Researcher: An arginine on a target loop, flanked by hydrophobic residues, marks this site on a DUF1795 domain-containing protein from Bacteroidota. The binder is a nanobody, numbered sequentially along its chain.

Target: MKYFKSLVFCFLVIPAFTISAQIHQLKEISLFEDKLQIKVPIDFEVMTEELLKIKYPLSRRPTLAYSNEKGNINVAFNLTPSPANQELIETYKNTFVKTFKSFYPSAEWKDQGIRNVNGQNVGYLELITPAADTNIYNLIFFTNLNDKLLLCTFNCSEEILPEWKSTAAEIMNSLNVKK

Starting nanobody: QVQLQESGGGLVQAGGSLRLSCAASGRTDDIVRTGWYRQAPGKEREFVATIYGTGTTYYADSVKGRFTISRDNAKNTVYLQMNSLKPEDTAVYYCAAEAQVPFGELSFFGLRKAYWGQGTQVTVSS

Predicted starting complex, target first:
Amino acid sequence: MKYFKSLVFCFLVIPAFTISAQIHQLKEISLFEDKLQIKVPIDFEVMTEELLKIKYPLSRRPTLAYSNEKGNINVAFNLTPSPANQELIETYKNTFVKTFKSFYPSAEWKDQGIRNVNGQNVGYLELITPAADTNIYNLIFFTNLNDKLLLCTFNCSEEILPEWKSTAAEIMNSLNVKK
Amino acid sequence: QVQLQESGGGLVQAGGSLRLSCAASGRTDDIVRTGWYRQAPGKEREFVATIYGTGTTYYADSVKGRFTISRDNAKNTVYLQMNSLKPEDTAVYYCAAEAQVPFGELSFFGLRKAYWGQGTQVTVSS
């Protein structure tokens, strides 16, 4: 009788967190003629034209955007015509920090800097920007690809940031530029 | 930059109507959507209605069927027609426009900045 209670107790010690150890599973995608590998959430798809019209009704759109079905959590990529190399990343980061502080004087800054990601320096800005009816979390990260500036962003509403903050970091840390 | 000026608020009896106007100036071509928000004393600001550049509209449940948002593109003005007003509609009404960020390479992410008017008082008496 005592032995069965101890055995049942040991069986119930399996923590539920091992089942949910990865809140958001990721998949690897390959972009820009396989020059960029990066992970996005497994259930994200390329935004439909319908979502693009809602999110980006003007002609200024990212090169490519992935989102959840609702379109309220996004990973977007913009391969710009601006020249870039590893030596310019810090200059771009400093310029973007100054620009964002001037344009969004009330933004809540969480971090900014340069990080080596898979052998390449990546500049990043992490901030919450006000919008009319909600605040938006932005993780903006950038590096050089084919001598051009590659801009990436993860964004979601501030309300769900506790659920998504670690995943946003994992997405940036998965960035891998070939060649 | 976008500047917004509200007008049309005032005192009205329950069951009455008011029409609010929100005139925009500056870089109005960058505006993605314009909306109305309201704040009663001691309460948080709440969404009322919005209209996108595409013409698509959305309403808070509390105003559906009574309020209508519309736009006159020639005047850069958004209107809120408020019918069947209730004492619960008493608030300061704010116009807000969200504009796409026009600055360099960042403009391609659809980053938004909200611009707010100063507000117009609407008071609905019993």

Modeller: The structures and verdicts here are computed, not measured. That arginine is Arg60. Initially, the nanobody's CDR3 loop lies against it and against target Phe96, Phe100 and Phe103, while CDR1 reaches target Asp133.

Researcher: Does p.Gln100Met + p.Phe108Glu + p.Arg112Phe help or harm binding?

Modeller: It is predicted to harm it greatly. Binder Gln100 and Arg112 originally hydrogen-bond to the target backbone, and Phe108 rests against target Arg60. The candidate cannot be placed reliably, so its contacts offer no explanation.

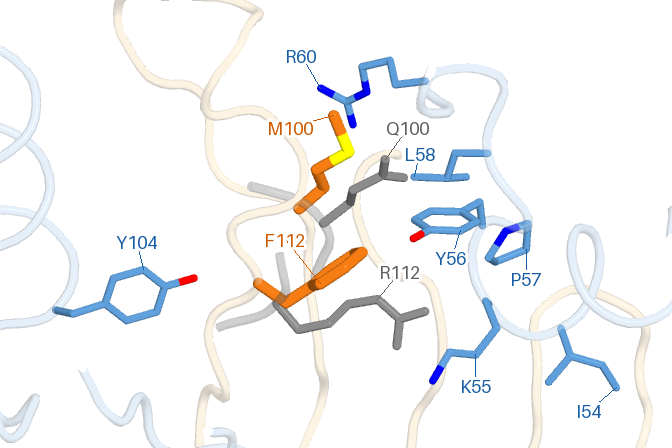
The p.Arg112Phe and p.Gln100Met mutations overlaid on the earlier pose near target Lys55 and Arg60, with old side chains gray, new ones orange and target residues blue. Throughout, dashed lines are the polar contacts of just the one model drawn; the text counts only contacts that most of the models share.

Researcher: Is complex formation favoured or disfavoured by p.Lys113Met?

Modeller: Disfavoured, in the prediction. Lysine hydrogen-bonds to the backbone of target Phe103. Methionine touches target Phe103 and Tyr104, but its side chain cannot donate that bond, and the pose shifts. The polar anchor may matter more than added packing.

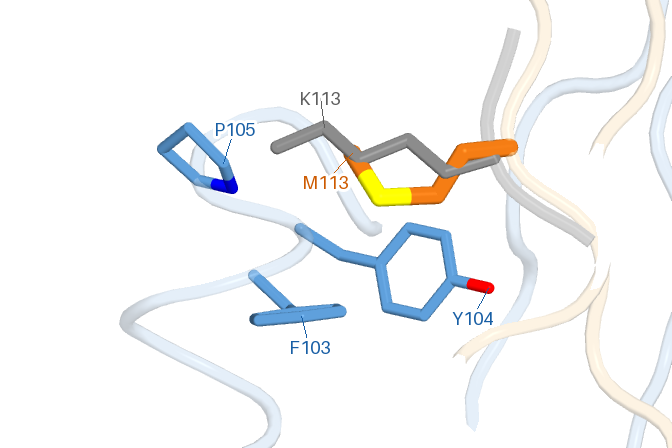
The p.Lys113Met mutation beside target Phe103, Tyr104 and Pro105.

Researcher: Is p.Ser107Tyr better, worse or a tie?

Modeller: Better, as modelled, and it becomes the working design. Serine only grazes target Arg60, whereas tyrosine lies against it and hydrogen-bonds to it, plausibly explaining the gain. The pose also shifts: binder Phe108 now sits among target Phe96, Phe100, Ile140 and Leu151, and binder Phe109 faces the Arg60 loop.

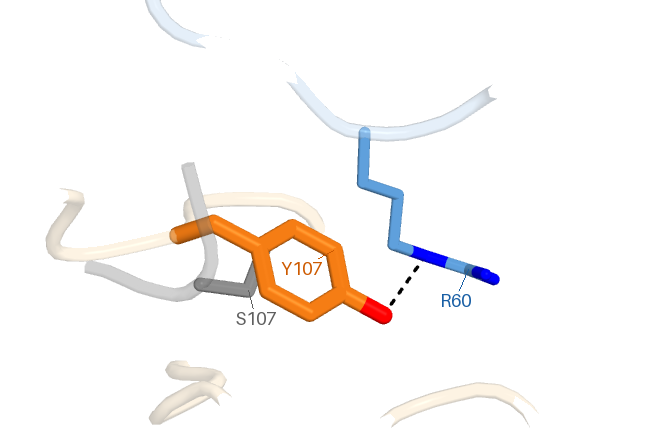
The p.Ser107Tyr mutation beside target Arg60.

Researcher: Does p.Thr34Ile + p.Tyr107Asn + p.Phe108Thr help or harm?

Modeller: It harms predicted binding. Binder Asn107 loses the bond to target Arg60, and Thr108 leaves the hydrophobic patch for target Asn78 and the Arg60 loop. Either could contribute. Position 34, in CDR1, makes no lasting contact before or after.

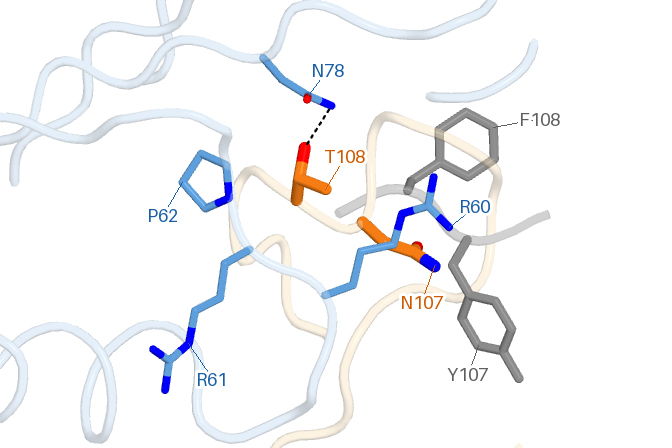
The p.Phe108Thr and p.Tyr107Asn mutations near target Arg60 and Asn78, with the old binder overlaid on the new pose.

Researcher: Does p.Arg112Lys favour or disfavour the complex?

Modeller: Neither; the prediction is about the same, and arginine stays. Lysine loses the hydrogen bond to target Lys55's backbone but keeps the main-chain bond to target Tyr104, suggesting that the former is dispensable.

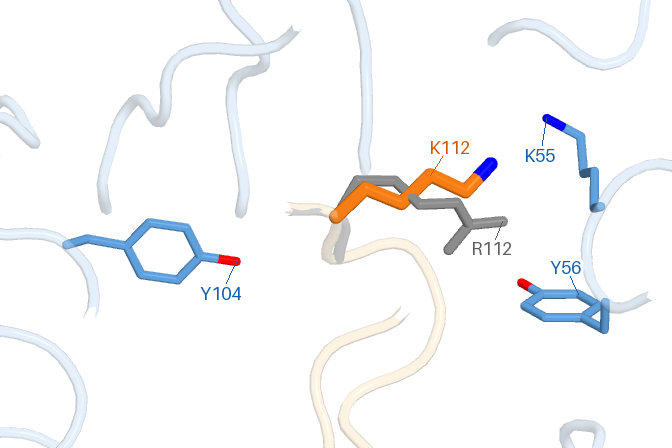
The p.Arg112Lys mutation beside target Lys55, Tyr56 and Tyr104.

Researcher: How would you tag p.Phe103Glu + p.Phe108Tyr + p.Phe109Leu?

Modeller: Worse, by prediction. Binder residue 103 loses its hold on the target helix at Thr95, Phe96 and Thr99. In a shifted pose, Tyr108 bonds to target Arg60 and Asn78, while Leu109 takes over target Ile140 and Leu151. Binder Tyr107 also loses its Arg60 bond, so no single cause stands out.

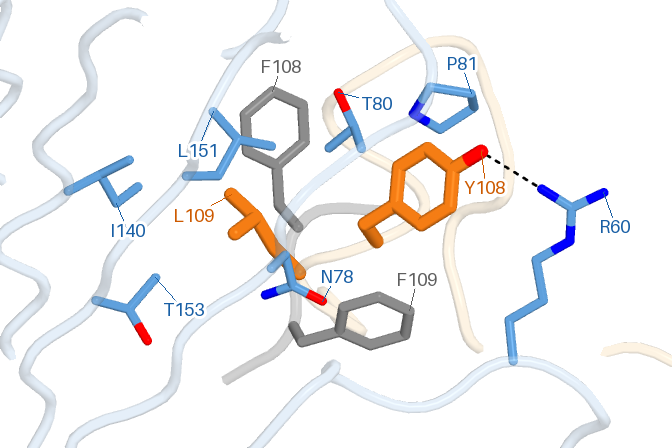
The p.Phe109Leu and p.Phe108Tyr mutations near target Arg60, Asn78 and Leu151.

Researcher: Does p.Phe108Leu alone help or harm?

Modeller: It harms modelled binding. Phenylalanine reaches target Phe96, Phe100, Ile140 and Leu151, but leucine settles against target Asn78 instead. Hydrophobicity alone seems insufficient; this patch probably needs the large, flat ring.

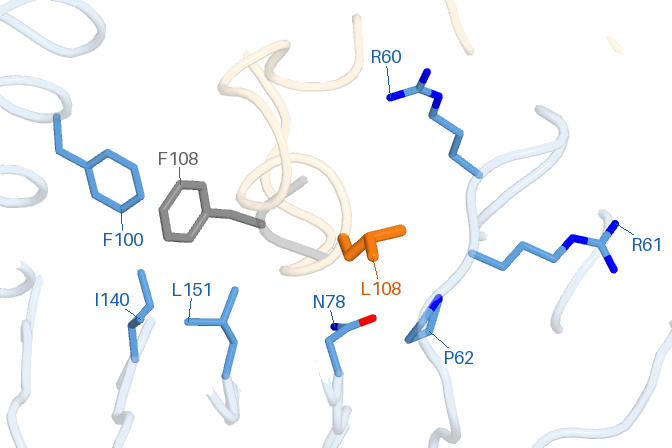
The p.Phe108Leu mutation near target Asn78, Phe100, Ile140 and Leu151.

Researcher: Is the complex favoured or disfavoured by p.Tyr52Leu + p.Phe109Asn + p.Leu111Trp?

Modeller: Strongly disfavoured, as computed. Leu52 still touches target Ile54, and Trp111 adds target Tyr104. Asn109, however, gives up the ring's packing with target Arg60, Arg61 and Asn78, and binder Gly110 loses its backbone bond to target Asn155. Lost packing or crowding by tryptophan could be responsible.

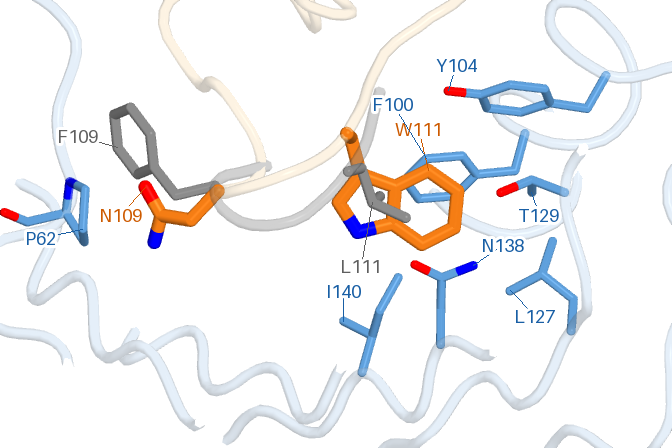
The p.Phe109Asn and p.Leu111Trp mutations near target Pro62, Phe100 and Tyr104.

Researcher: Better, worse or tie for p.Thr54Ala + p.Gln100Glu + p.Phe103Tyr?

Modeller: Better in the prediction, and all three join the working design. Binder Glu100 replaces a hydrogen bond to target Arg60's backbone with a salt bridge to its side chain, and touches target Leu58. Ala54 still meets target Lys53, and Tyr103 keeps the helix contacts. Charge pairing is a plausible cause, though no candidate isolates it.

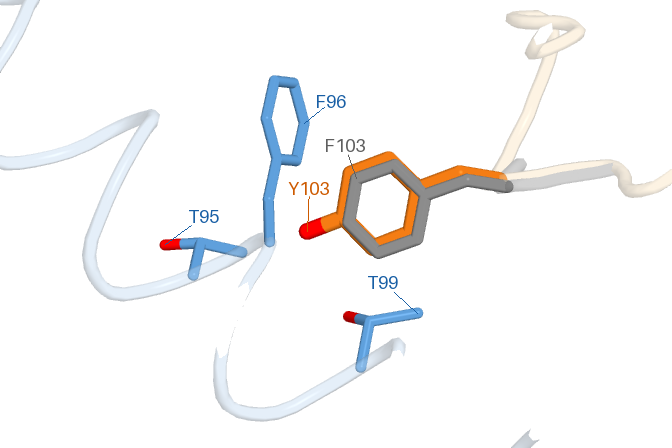
The p.Phe103Tyr mutation beside target Thr95, Phe96 and Thr99.

Researcher: Tell me whether p.Val101Phe helps or harms.

Modeller: It harms predicted binding. Valine touches target Phe103, and phenylalanine additionally reaches target Thr99, Phe100 and Tyr104. These contacts do not explain the decline; touching more surface need not mean fitting better.

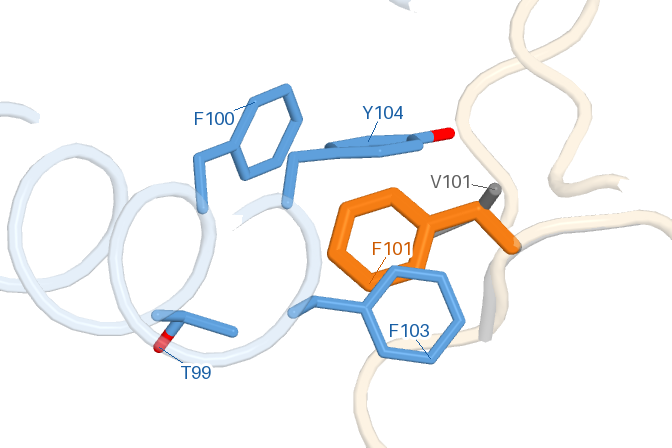
The p.Val101Phe mutation near target Thr99, Phe100, Phe103 and Tyr104.

Researcher: Does p.Val32Ala + p.Tyr107Asn + p.Phe108Met favour or disfavour the complex?

Modeller: The prediction disfavours it heavily. Ala32 no longer reaches target Leu58, Asn107 touches target Arg60 without bonding to it, and Met108 loses target Phe96 and Phe100. These losses probably add up.

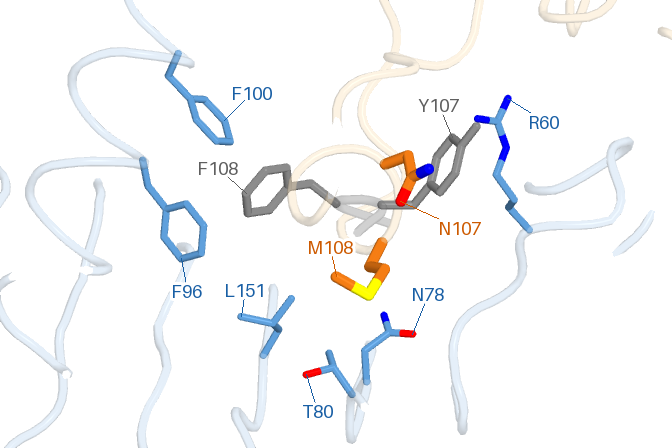
The p.Phe108Met and p.Tyr107Asn mutations near target Arg60, Phe96 and Phe100.

Researcher: Which tag fits p.Pro102Thr + p.Tyr103Glu + p.Phe109Leu?

Modeller: Worse, as modelled. Thr102 loses proline's faint contact, and Glu103 trades target Thr95, Phe96 and Thr99 for target Phe103. The pose shifts, with Leu109 leaving the Arg60 loop for target Phe100, Ile140 and Leu151. The replaced residues may help hold CDR3 in position.

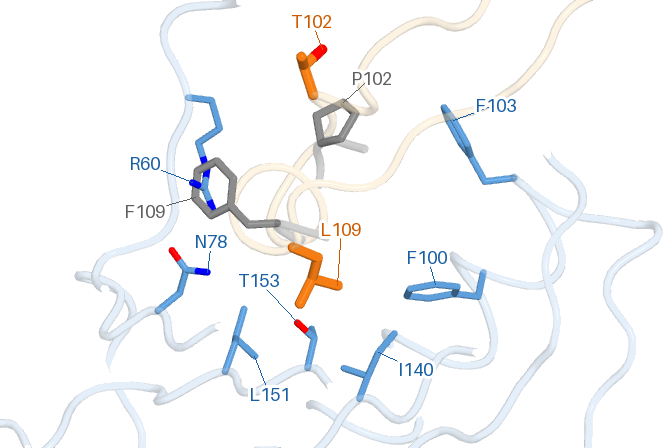
The p.Phe109Leu and p.Pro102Thr mutations near target Phe100, Phe103 and Leu151.

Researcher: Does p.Val101Ile + p.Tyr107Asp + p.Phe109Asn help or harm?

Modeller: It is expected to harm binding. Ile101 adds target Tyr104, and Asn109 hydrogen-bonds to target Ala76 and Thr153. Asp107 makes a backbone bond to target Asn78 but, despite its charge, no salt bridge to Arg60. The new polar contacts apparently cannot replace the rings' packing around that arginine.

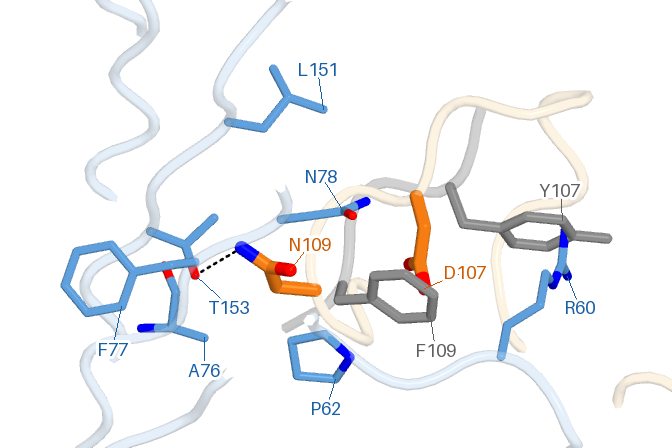
The p.Phe109Asn and p.Tyr107Asp mutations near target Arg60, Ala76 and Thr153.

Researcher: Is complex formation favoured or disfavoured by p.Tyr103Phe + p.Tyr107Glu + p.Phe109Glu?

Modeller: Strongly disfavoured, by prediction. Glu107 merely brushes target Arg60, Glu109 loses target Tyr56, Pro62 and Asn78, and binder Phe103 comes off the helix. Binder Asp30 also loses its salt bridge to Arg60. Acids seem poor substitutes for these rings, even beside an arginine.

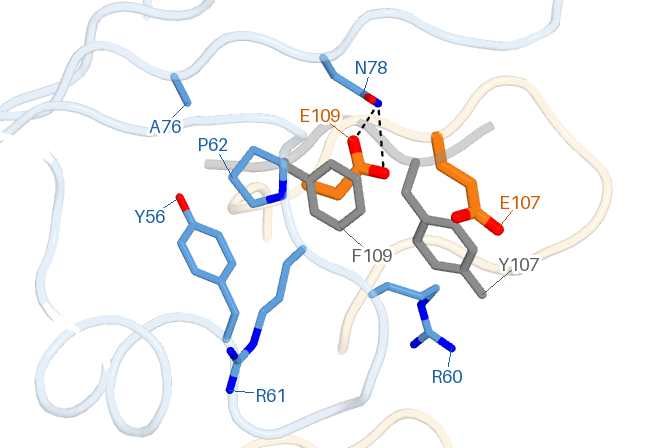
The p.Phe109Glu and p.Tyr107Glu mutations near target Tyr56, Arg60 and Arg61.

Researcher: Is p.Arg33Tyr + p.Tyr52Thr + p.Arg112Phe better, worse or a tie?

Modeller: Worse, as computed. Tyr33 exchanges a salt bridge with target Asp133 for a bond to target Ile54's backbone, while Thr52 loses contact with Ile54. Phe112 keeps only the main-chain bond to target Tyr104. Lysine did likewise and tied, so the other mutations are likelier causes.

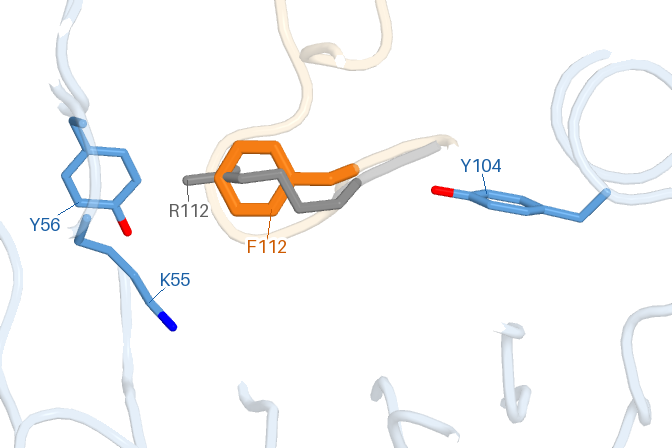
The p.Arg112Phe mutation beside target Lys55, Tyr56 and Tyr104.

Researcher: Does p.Arg33Gly + p.Phe109Asn + p.Leu111Phe help or harm?

Modeller: It harms predicted binding severely. Glycine removes the salt bridge to target Asp133, Asn109 swaps part of the ring's packing for hydrogen bonds, and binder Gly110 loses its bond to target Asn155. Phe111 adds target Thr153, but its own effect cannot be separated.

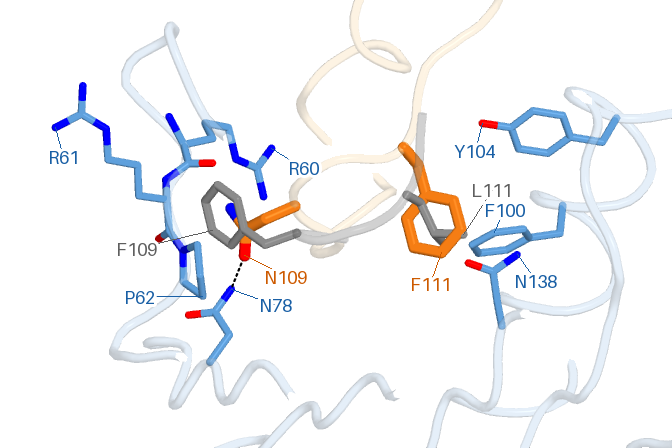
The p.Phe109Asn and p.Leu111Phe mutations near target Arg60, Asn78 and Phe100.

Researcher: Does p.Leu111Met favour or disfavour the complex?

Modeller: The prediction favours it, and it enters the working design. Methionine keeps leucine's contacts with target Phe100, Asn138 and Ile140 and extends to Tyr104 and Thr153. Its longer, flexible side chain probably follows this largely hydrophobic pocket more closely.

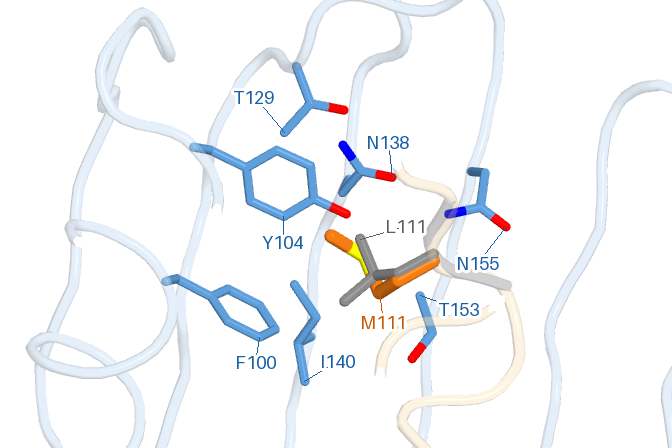
The p.Leu111Met mutation among target Phe100, Tyr104, Ile140 and Thr153.

Researcher: How would you tag p.Phe109Asp?

Modeller: Worse, as modelled. Aspartate keeps target Tyr56 and Pro62 and hydrogen-bonds to target Asn78, but loses the packing against Arg60 and Arg61. Binder Tyr107 also loses its Arg60 bond. This lone mutation suggests that the ring both covers the loop and steadies its neighbours.

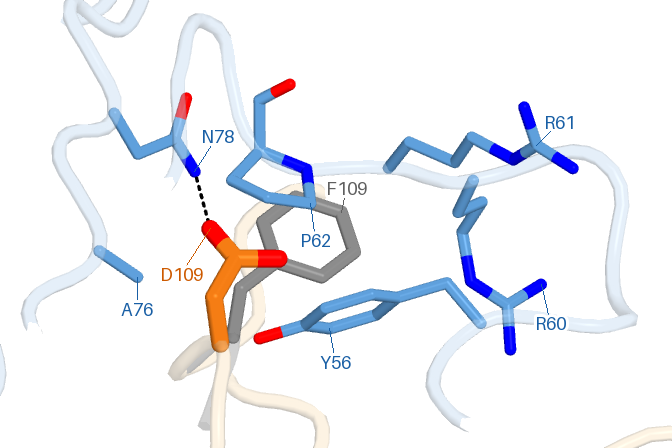
The p.Phe109Asp mutation near target Tyr56, Arg60, Pro62 and Asn78.

Researcher: Which design is best overall?

Modeller: The one carrying p.Thr54Ala + p.Gln100Glu + p.Phe103Tyr + p.Ser107Tyr + p.Leu111Met. It is predicted to be far better than the start, with a confidently modelled interface.

Its sequence: QVQLQESGGGLVQAGGSLRLSCAASGRTDDIVRTGWYRQAPGKEREFVATIYGAGTTYYADSVKGRFTISRDNAKNTVYLQMNSLKPEDTAVYYCAAEAEVPYGELYFFGMRKAYWGQGTQVTVSS

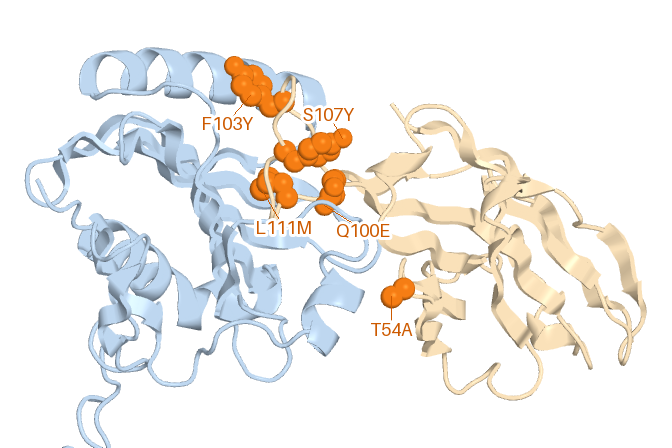
The whole final complex, with the target pale blue, the binder pale orange and side chains that differ from the start as orange spheres.

Researcher: What does this target want from a binder?

Modeller: The predictions favour an aromatic CDR3 core: Tyr107 bonding to target Arg60, Phe108 on the patch around target Phe96 and Phe100, and Phe109 against the Arg60 loop. Beside them, flexible Met111 suits the pocket, and Gly110 offers its backbone to target Asn155.

Around that core, the favoured design pairs binder Asp30 and Glu100 with target Arg60, and binder Arg33 with target Asp133, and rests binder Tyr103 on the helix, although none of these is tested alone. Binder position 113 prefers hydrogen-bonding lysine to methionine, while 112 accepts arginine or lysine.

The predictions argue against shrinking Phe108, enlarging Val101 to phenylalanine, or replacing the rings at 107 and 109 with acids or small polar residues. Negative charge near target Arg60 appears useful only when the aromatic packing around it stays intact.